# Interface edits to a minibinder against a GON domain-containing protein

Target, a GON domain-containing protein: MANKQDLIGYCGLYCGDCVGHTETVANLTRDLRKELRRHRFDKMAEMMAKVPYFKEFENYDKCYSLLGTMVKLRCKRACRGNGGPPNCKIRSCSRKKKLDSCWQCENFSTCENLKFLETNHGVAHLKNLRKLKRHGPAAFVKGKKLWYEAK

Starting minibinder, 90 residues: SHMTEAEFALFDEVAAIARAENTPEFDAQADILIKIKNEIEAGDKDDEENENGDNMQIIWDLQFIYEQSVEKFGKDSEASQKLLRIIKAY

Backbone model:
Amino acid sequence: MANKQDLIGYCGLYCGDCVGHTETVANLTRDLRKELRRHRFDKMAEMMAKVPYFKEFENYDKCYSLLGTMVKLRCKRACRGNGGPPNCKIRSCSRKKKLDSCWQCENFSTCENLKFLETNHGVAHLKNLRKLKRHGPAAFVKGKKLWYEAK
Amino acid sequence: SHMTEAEFALFDEVAAIARAENTPEFDAQADILIKIKNEIEAGDKDDEENENGDNMQIIWDLQFIYEQSVEKFGKDSEASQKLLRIIKAY
């Protein structure tokens, strides 16, 4: 349980739900690329692309390259382990104010530093911060946590 | 990783430029560059993709070091151009 509290990001997102920290997509794409190499899908794709139903195989090389980029979606340190951008303003602000996380800041609901997260997460981080403020970290890690949440 | 021997040498070259500034900040960046080089080399030993590295952290650290190099030396400088080659190769 103490280790799960270390996965609470400064912004209220939970690294246990992060595709990067869980490495789930990276592991699947690594294993898929291994199978594709083992079965010589590079050669099979050339043949299959000649069949109209399988014409999408003409994109095999780009697909294989994209999967290779996805293999690199690994964030082992997590936010509190100094993972992510070295200059993260959310983390540096919280640390400068000597806060455990932004839920302890009086102004988190209107904070400009948190607004860029809305593109990918909607209001998930803000709702999580409210849950953290209301219930505390121990209850938060046991409860429902949000990663994507529309307004 | 698919990095060539010449691409791995770029890490040493940029680290040397950083150490020549003789500041704790740039010495730390040189140390990070060498640490990244060694991590990538370790992952390349068995024909497998580097699957166990702290891959996003490597990219984020390289991007940050590149931004610092552009600020200090300029985008067209030797250090900045070599860092860009490292980033594109990784």

The target site combines a basic helical face (Arg30, Arg33, Arg37), a largely basic stretch from Val71 to Arg77, and a loop containing Gly83, Gly84, Pro85, Pro86 and Asn87. The binder meets it with an acidic loop spanning Glu48 to Asp54, its third helix, and its terminal Tyr90.

All structures and outcomes here come from computation, not experiment. Each variant is made from and compared with the parent, the best design up to that point.

## Asparagine 55 to aspartate

The binder is modified by asparagine 55 to aspartate, and its predicted affinity falls. In the parent, Asn55 begins the third helix and rests against target Lys72 and Arg74. The variant cannot be placed reliably on the target. An acid might seem suited to these basic neighbours, but the cost of stripping water from a carboxylate may outweigh the attraction. The parent is kept.

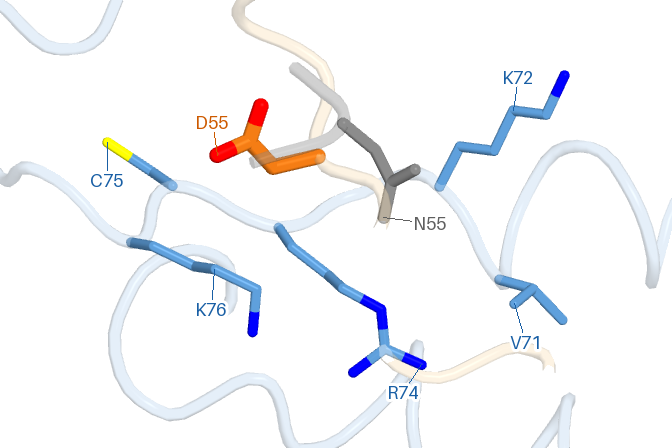
Asparagine 55 to aspartate near target Lys72 and Arg74, with the old side chain gray, the new one orange and target residues blue. Here and below, any dashes link polar atoms that lie close in one sampled model; some don't hold up in repeat predictions, and the text doesn't count them.

## Methionine 56 to tyrosine and tryptophan 60 to phenylalanine

With methionine 56 to tyrosine and tryptophan 60 to phenylalanine, the binder is predicted to underperform the parent. On the parent's third helix, Met56 lies against target Leu73, Arg74 and Cys75, sharing a backbone hydrogen bond with Arg74, while Trp60 covers target Gly84 and Pro85. No dependable binding pose emerges for the variant. A rigid ring may fit poorly at 56, or a smaller ring may cover too little at 60. Neither edit is retained.

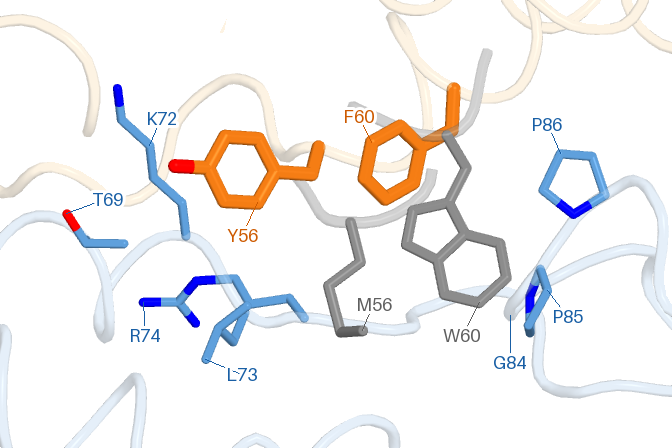
Methionine 56 to tyrosine and tryptophan 60 to phenylalanine, with target Leu73, Arg74, Gly84 and Pro85.

## Glutamate 49 to aspartate

Against the parent, glutamate 49 to aspartate wins on predicted binding. Glu49, in the binder's loop, forms a salt bridge with target Arg33. Asp49 pairs with both Arg33 and Arg37 of the target and touches its Val71, while binder Glu48 gains a hydrogen bond to target Tyr64. The shorter side chain may help the loop settle against this face. The variant becomes the parent.

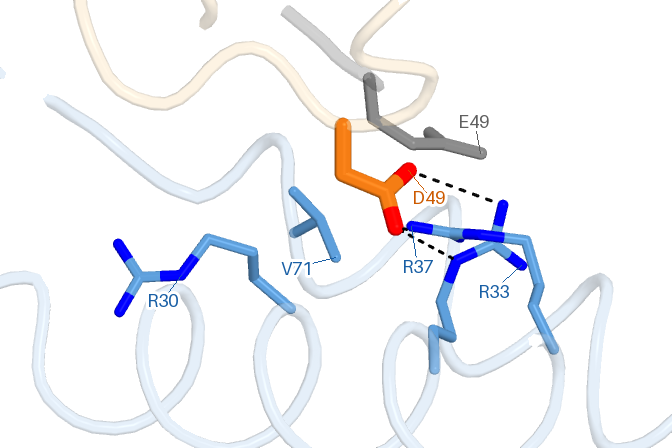
Glutamate 49 to aspartate, with target Arg33, Arg37 and Val71.

## Aspartate 54 to glutamate and glutamine 57 to leucine

Predicted binding with aspartate 54 to glutamate and glutamine 57 to leucine is far weaker than for the parent. The parent's loop residue Asp54 hydrogen-bonds to the backbone of target Lys76 and pairs with target Arg77. Its helical Gln57 lies against that arginine and bonds to the backbone of target Gly84. The variant has no trustworthy pose and is discarded. Leucine cannot make that side-chain bond and glutamate may overreach, so either edit could be responsible.

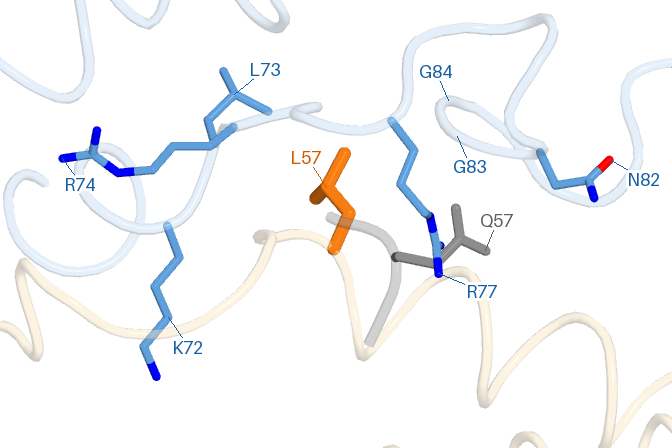
Glutamine 57 to leucine, with target Arg77, Gly83 and Gly84.

## Aspartate 49 to tryptophan and asparagine 52 to aspartate

The computed effect of aspartate 49 to tryptophan with asparagine 52 to aspartate is about neutral. Binder Trp49 gives up the salt bridges to target Arg33 and Arg37 and only grazes target Val71. Binder residue 52 stays at the margin of target Lys76. The contacts do not explain the tie, which suggests that those bridges are dispensable. The parent stands.

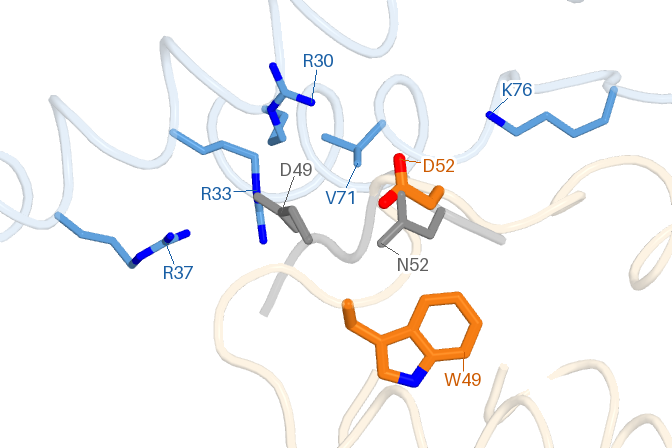
Aspartate 49 to tryptophan and asparagine 52 to aspartate, with target Arg33, Arg37, Val71 and Lys76.

## Glutamate 51 to alanine

The binder is modified by glutamate 51 to alanine, and its predicted affinity holds steady. This loop position loses its salt bridge to target Arg30 but still touches that residue, and its backbone now bonds to target Arg74. Binder Asn55 also gains a bond to that Arg74, so new contacts may offset the loss. Glu51 is retained.

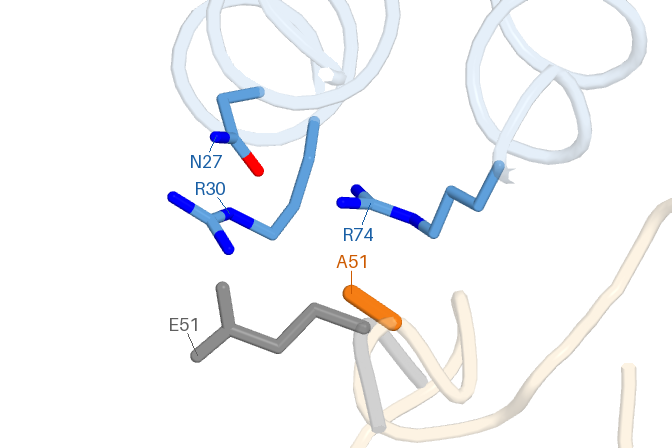
Glutamate 51 to alanine, with target Asn27, Arg30 and Arg74.

## Leucine 83 to alanine

With leucine 83 to alanine, the binder is predicted to perform like the parent. The position lies in the binder's fourth helix, and neither side chain has a lasting contact with the target, which probably explains the indifference. The edit is not carried forward.

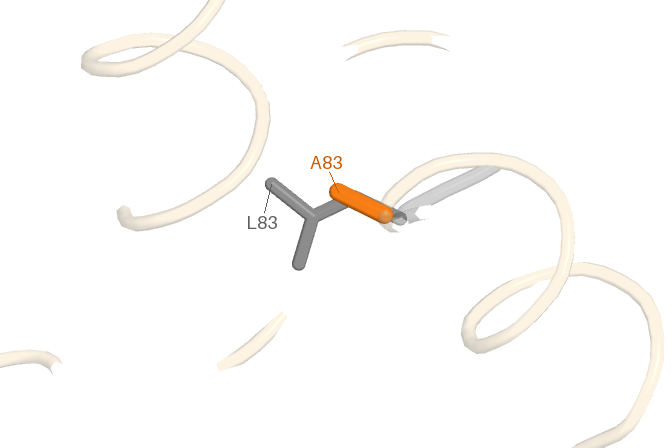
Leucine 83 to alanine, with the old binder laid onto the new pose and no target residue close enough to draw.

## Asparagine 55 to serine

Against the parent, asparagine 55 to serine comes out ahead on predicted binding. Binder Asn55 simply rests on target Lys72. Ser55 keeps that contact, hydrogen-bonds to the lysine's backbone, and pairs its own backbone with that of target Arg74. A small, neutral side chain plausibly lets the two chains fit together more comfortably. This variant is the new parent.

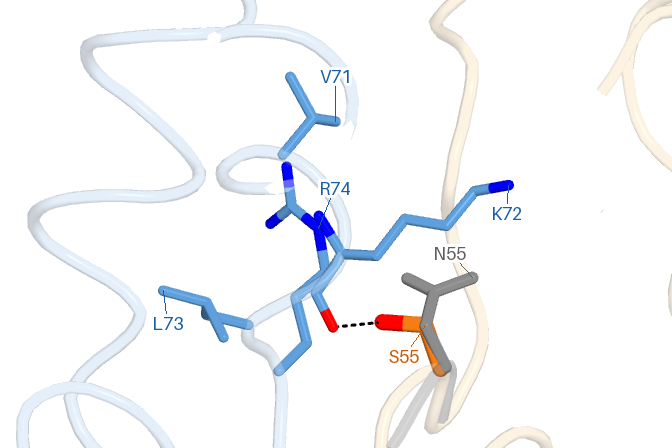
Asparagine 55 to serine, with target Lys72, Leu73 and Arg74.

## Threonine 4 to serine and serine 55 to aspartate

Modelled binding with threonine 4 to serine and serine 55 to aspartate is far weaker than for the parent. Binder residue 4 has no persistent target contact in either form. Binder Asp55 still touches target Lys72 but loses serine's hydrogen bonds, and the adjacent Asp54 lets go of target Lys76. Aspartate is the likelier cause, given its earlier result at 55, although this pair does not isolate it. Both edits are dropped.

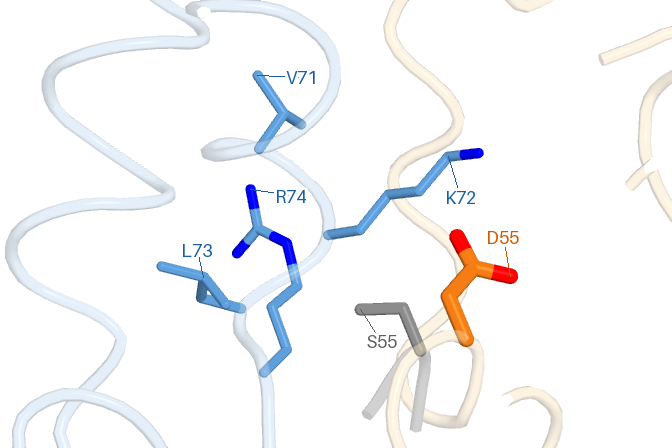
Serine 55 to aspartate, with target Lys72, Leu73 and Arg74.

## Asparagine 50 to methionine and glycine 53 to leucine

The computed effect of asparagine 50 to methionine with glycine 53 to leucine is favorable. In the binder's loop, Met50 brushes target Lys72 and Arg74, where Asn50 has no stable contact. Leu53, like the glycine it replaces, only skims target Arg74 and Lys76, and binder Glu48 loses its bonds to target Arg33 and Tyr64. These contacts do not account for the gain; altered loop flexibility is one possibility. Both edits pass into the parent.

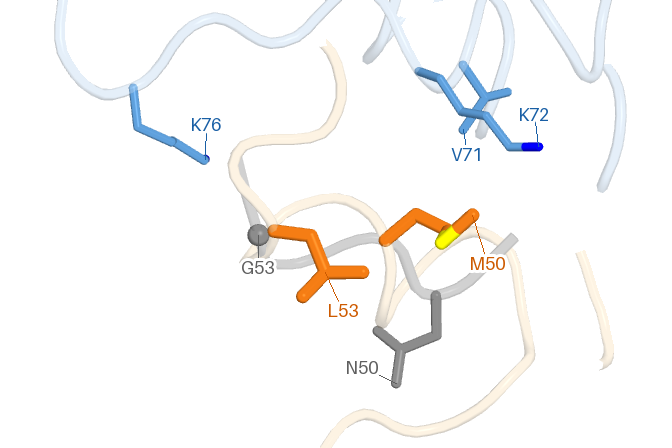
Asparagine 50 to methionine and glycine 53 to leucine, with target Val71, Lys72 and Lys76.

## Methionine 50 to tryptophan and leucine 53 to glutamine

The binder is modified by methionine 50 to tryptophan and leucine 53 to glutamine, and its expected affinity is about unchanged. Binder Trp50 makes fuller contact than methionine, lying against target Val71 and Lys72 with a backbone bond to target Arg74. Binder Gln53 remains as peripheral as leucine. The added contact brings no evident net benefit, and the parent is kept.

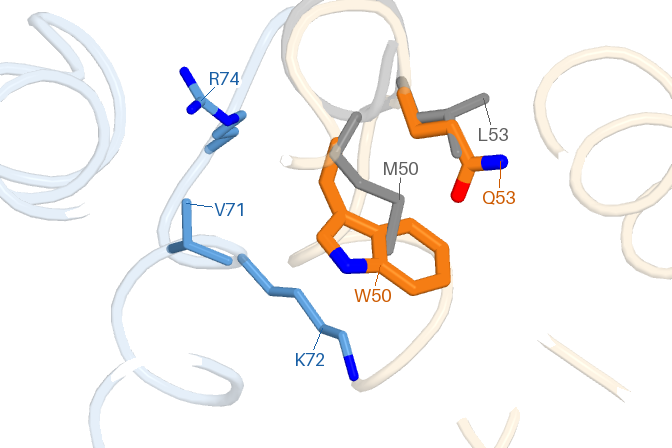
Methionine 50 to tryptophan and leucine 53 to glutamine, with target Val71, Lys72 and Arg74.

## Serine 55 to asparagine

With serine 55 to asparagine, the binder is predicted to fall short of the parent. Both residues touch target Lys72 and pair with the backbone of target Arg74. Asparagine even adds packing and a hydrogen bond to that arginine, although binder Gln57 loses contact with target Gly83. The local contacts do not explain the decline, but the extra bulk may shift the helix. Ser55 stays.

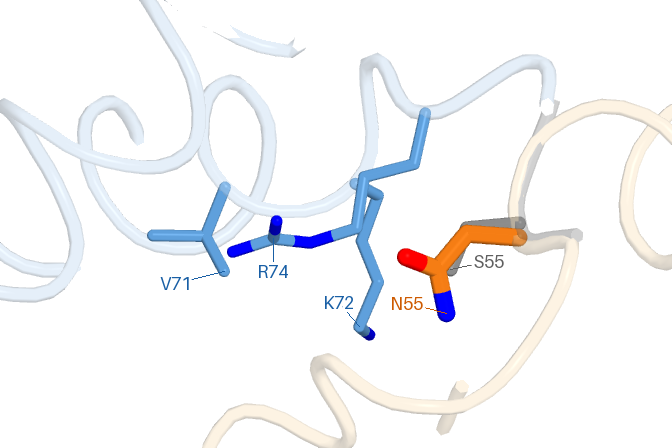
Serine 55 to asparagine, with target Val71, Lys72 and Arg74.

## Glutamine 57 to threonine and aspartate 61 to asparagine

Against the parent, glutamine 57 to threonine with aspartate 61 to asparagine wins on modelled binding. On the binder's third helix, Thr57 preserves glutamine's contacts with target Arg77, Gly83 and Gly84, and Asn61 settles onto target Pro86, which aspartate scarcely reaches. Binder Glu39 gains a salt bridge to target Arg77, and binder Asp54 gains packing against target Cys75 and Arg77. This suggests a closer fit, though neither edit can be credited alone. Both are carried forward.

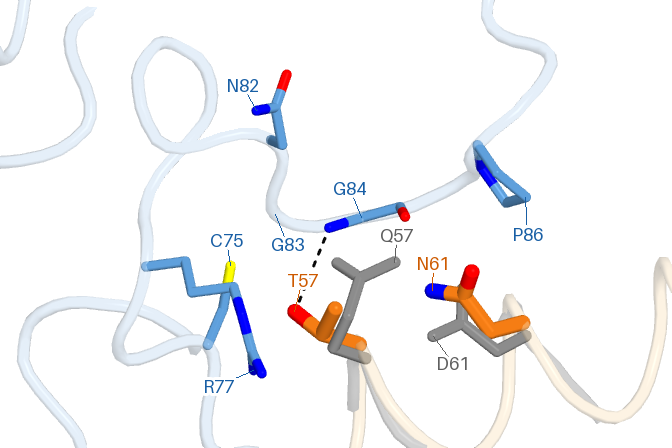
Glutamine 57 to threonine and aspartate 61 to asparagine, with target Arg77, Gly83, Gly84 and Pro86.

## Glutamine 29 to lysine and threonine 57 to glutamine

Predicted binding with glutamine 29 to lysine and threonine 57 to glutamine is weaker than for the parent. Residue 29, in the binder's second helix, has no regular target contact before or after. Binder Gln57 hydrogen-bonds to target Arg77 but lacks threonine's contacts with target Gly83 and Gly84. That loss may matter, as may adding positive charge to a binder facing a basic site. The parent is unchanged.

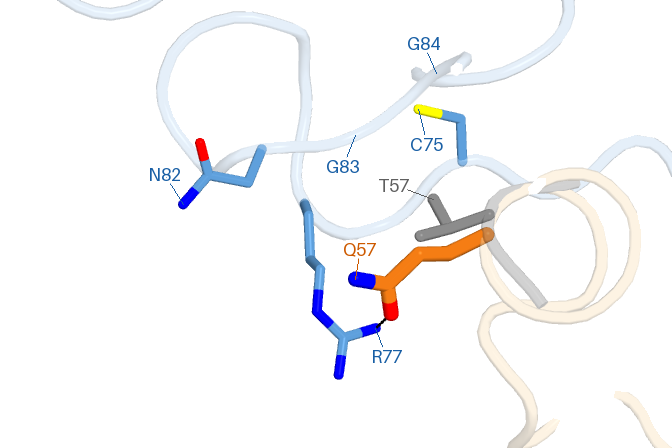
Threonine 57 to glutamine, with target Arg77, Gly83 and Gly84.

## Leucine 53 to proline and tyrosine 90 to alanine

The computed effect of leucine 53 to proline with tyrosine 90 to alanine is unfavorable. Binder Pro53 replaces a glancing contact with backbone hydrogen bonding to target Cys75 and Lys76, and binder Ala90 keeps tyrosine's backbone bond to target Lys72. However, binder Asp49, Met50 and Glu51 lose contacts with target Arg30, Lys72 and Lys76, respectively. Proline may reshape the loop, or the missing tyrosine ring may matter. Neither edit is kept.

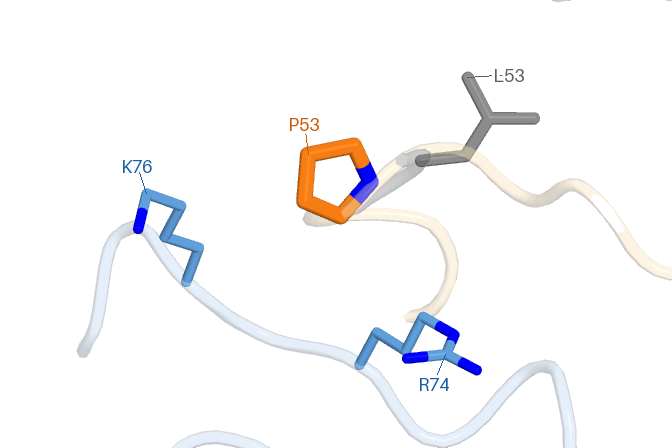
Leucine 53 to proline, with target Arg74 and Lys76.

## Asparagine 52 to aspartate

The binder is modified by asparagine 52 to aspartate, and its predicted affinity stays level. Either side chain at this loop position only grazes target Lys76, so the added charge probably finds no close partner. The parent is retained.

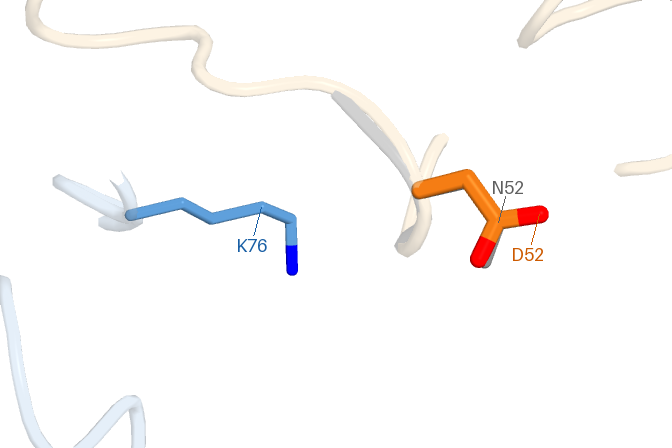
Asparagine 52 to aspartate, with target Lys76.

## The final design and what the target favors

The best design overall is predicted to bind far better than the starting one. It carries glutamate 49 to aspartate, asparagine 50 to methionine, glycine 53 to leucine, asparagine 55 to serine, glutamine 57 to threonine and aspartate 61 to asparagine.

Final sequence: SHMTEAEFALFDEVAAIARAENTPEFDAQADILIKIKNEIEAGDKDDEDMENLDSMTIIWNLQFIYEQSVEKFGKDSEASQKLLRIIKAY

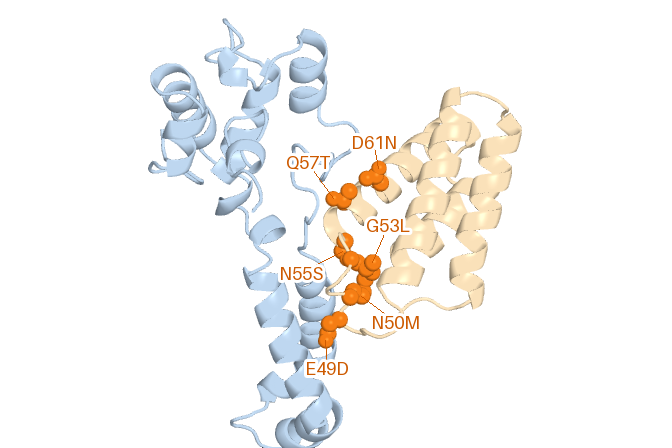
The final complex, with the target pale blue, the binder pale orange and side chains that differ from the start as orange spheres.

The predictions favor a binder that fits closely along the target backbone from Lys72 to Arg77. The clearest preference is for small, neutral serine at binder position 55, flanked by a short acid at 54 and a flexible, hydrophobic methionine at 56. Against the target's glycine- and proline-rich loop, they favor the binder's compact polar Thr57, broad aromatic Trp60 and neutral Asn61, alongside the unvaried Phe64. Except at 55, these preferences rest on paired edits.

Binder acids at 39, 48, 49 and 51 complement the target's arginines, with aspartate favored over glutamate at 49, although the salt bridges at 49 and 51 each appear dispensable. Binder Met50 and Leu53 help as a pair yet tolerate replacement. The predictions argue against aspartate at 55 despite its basic surroundings, and against the pairs Glu54 with Leu57, Tyr56 with Phe60, Lys29 with Gln57, and Pro53 with Ala90 in the binder.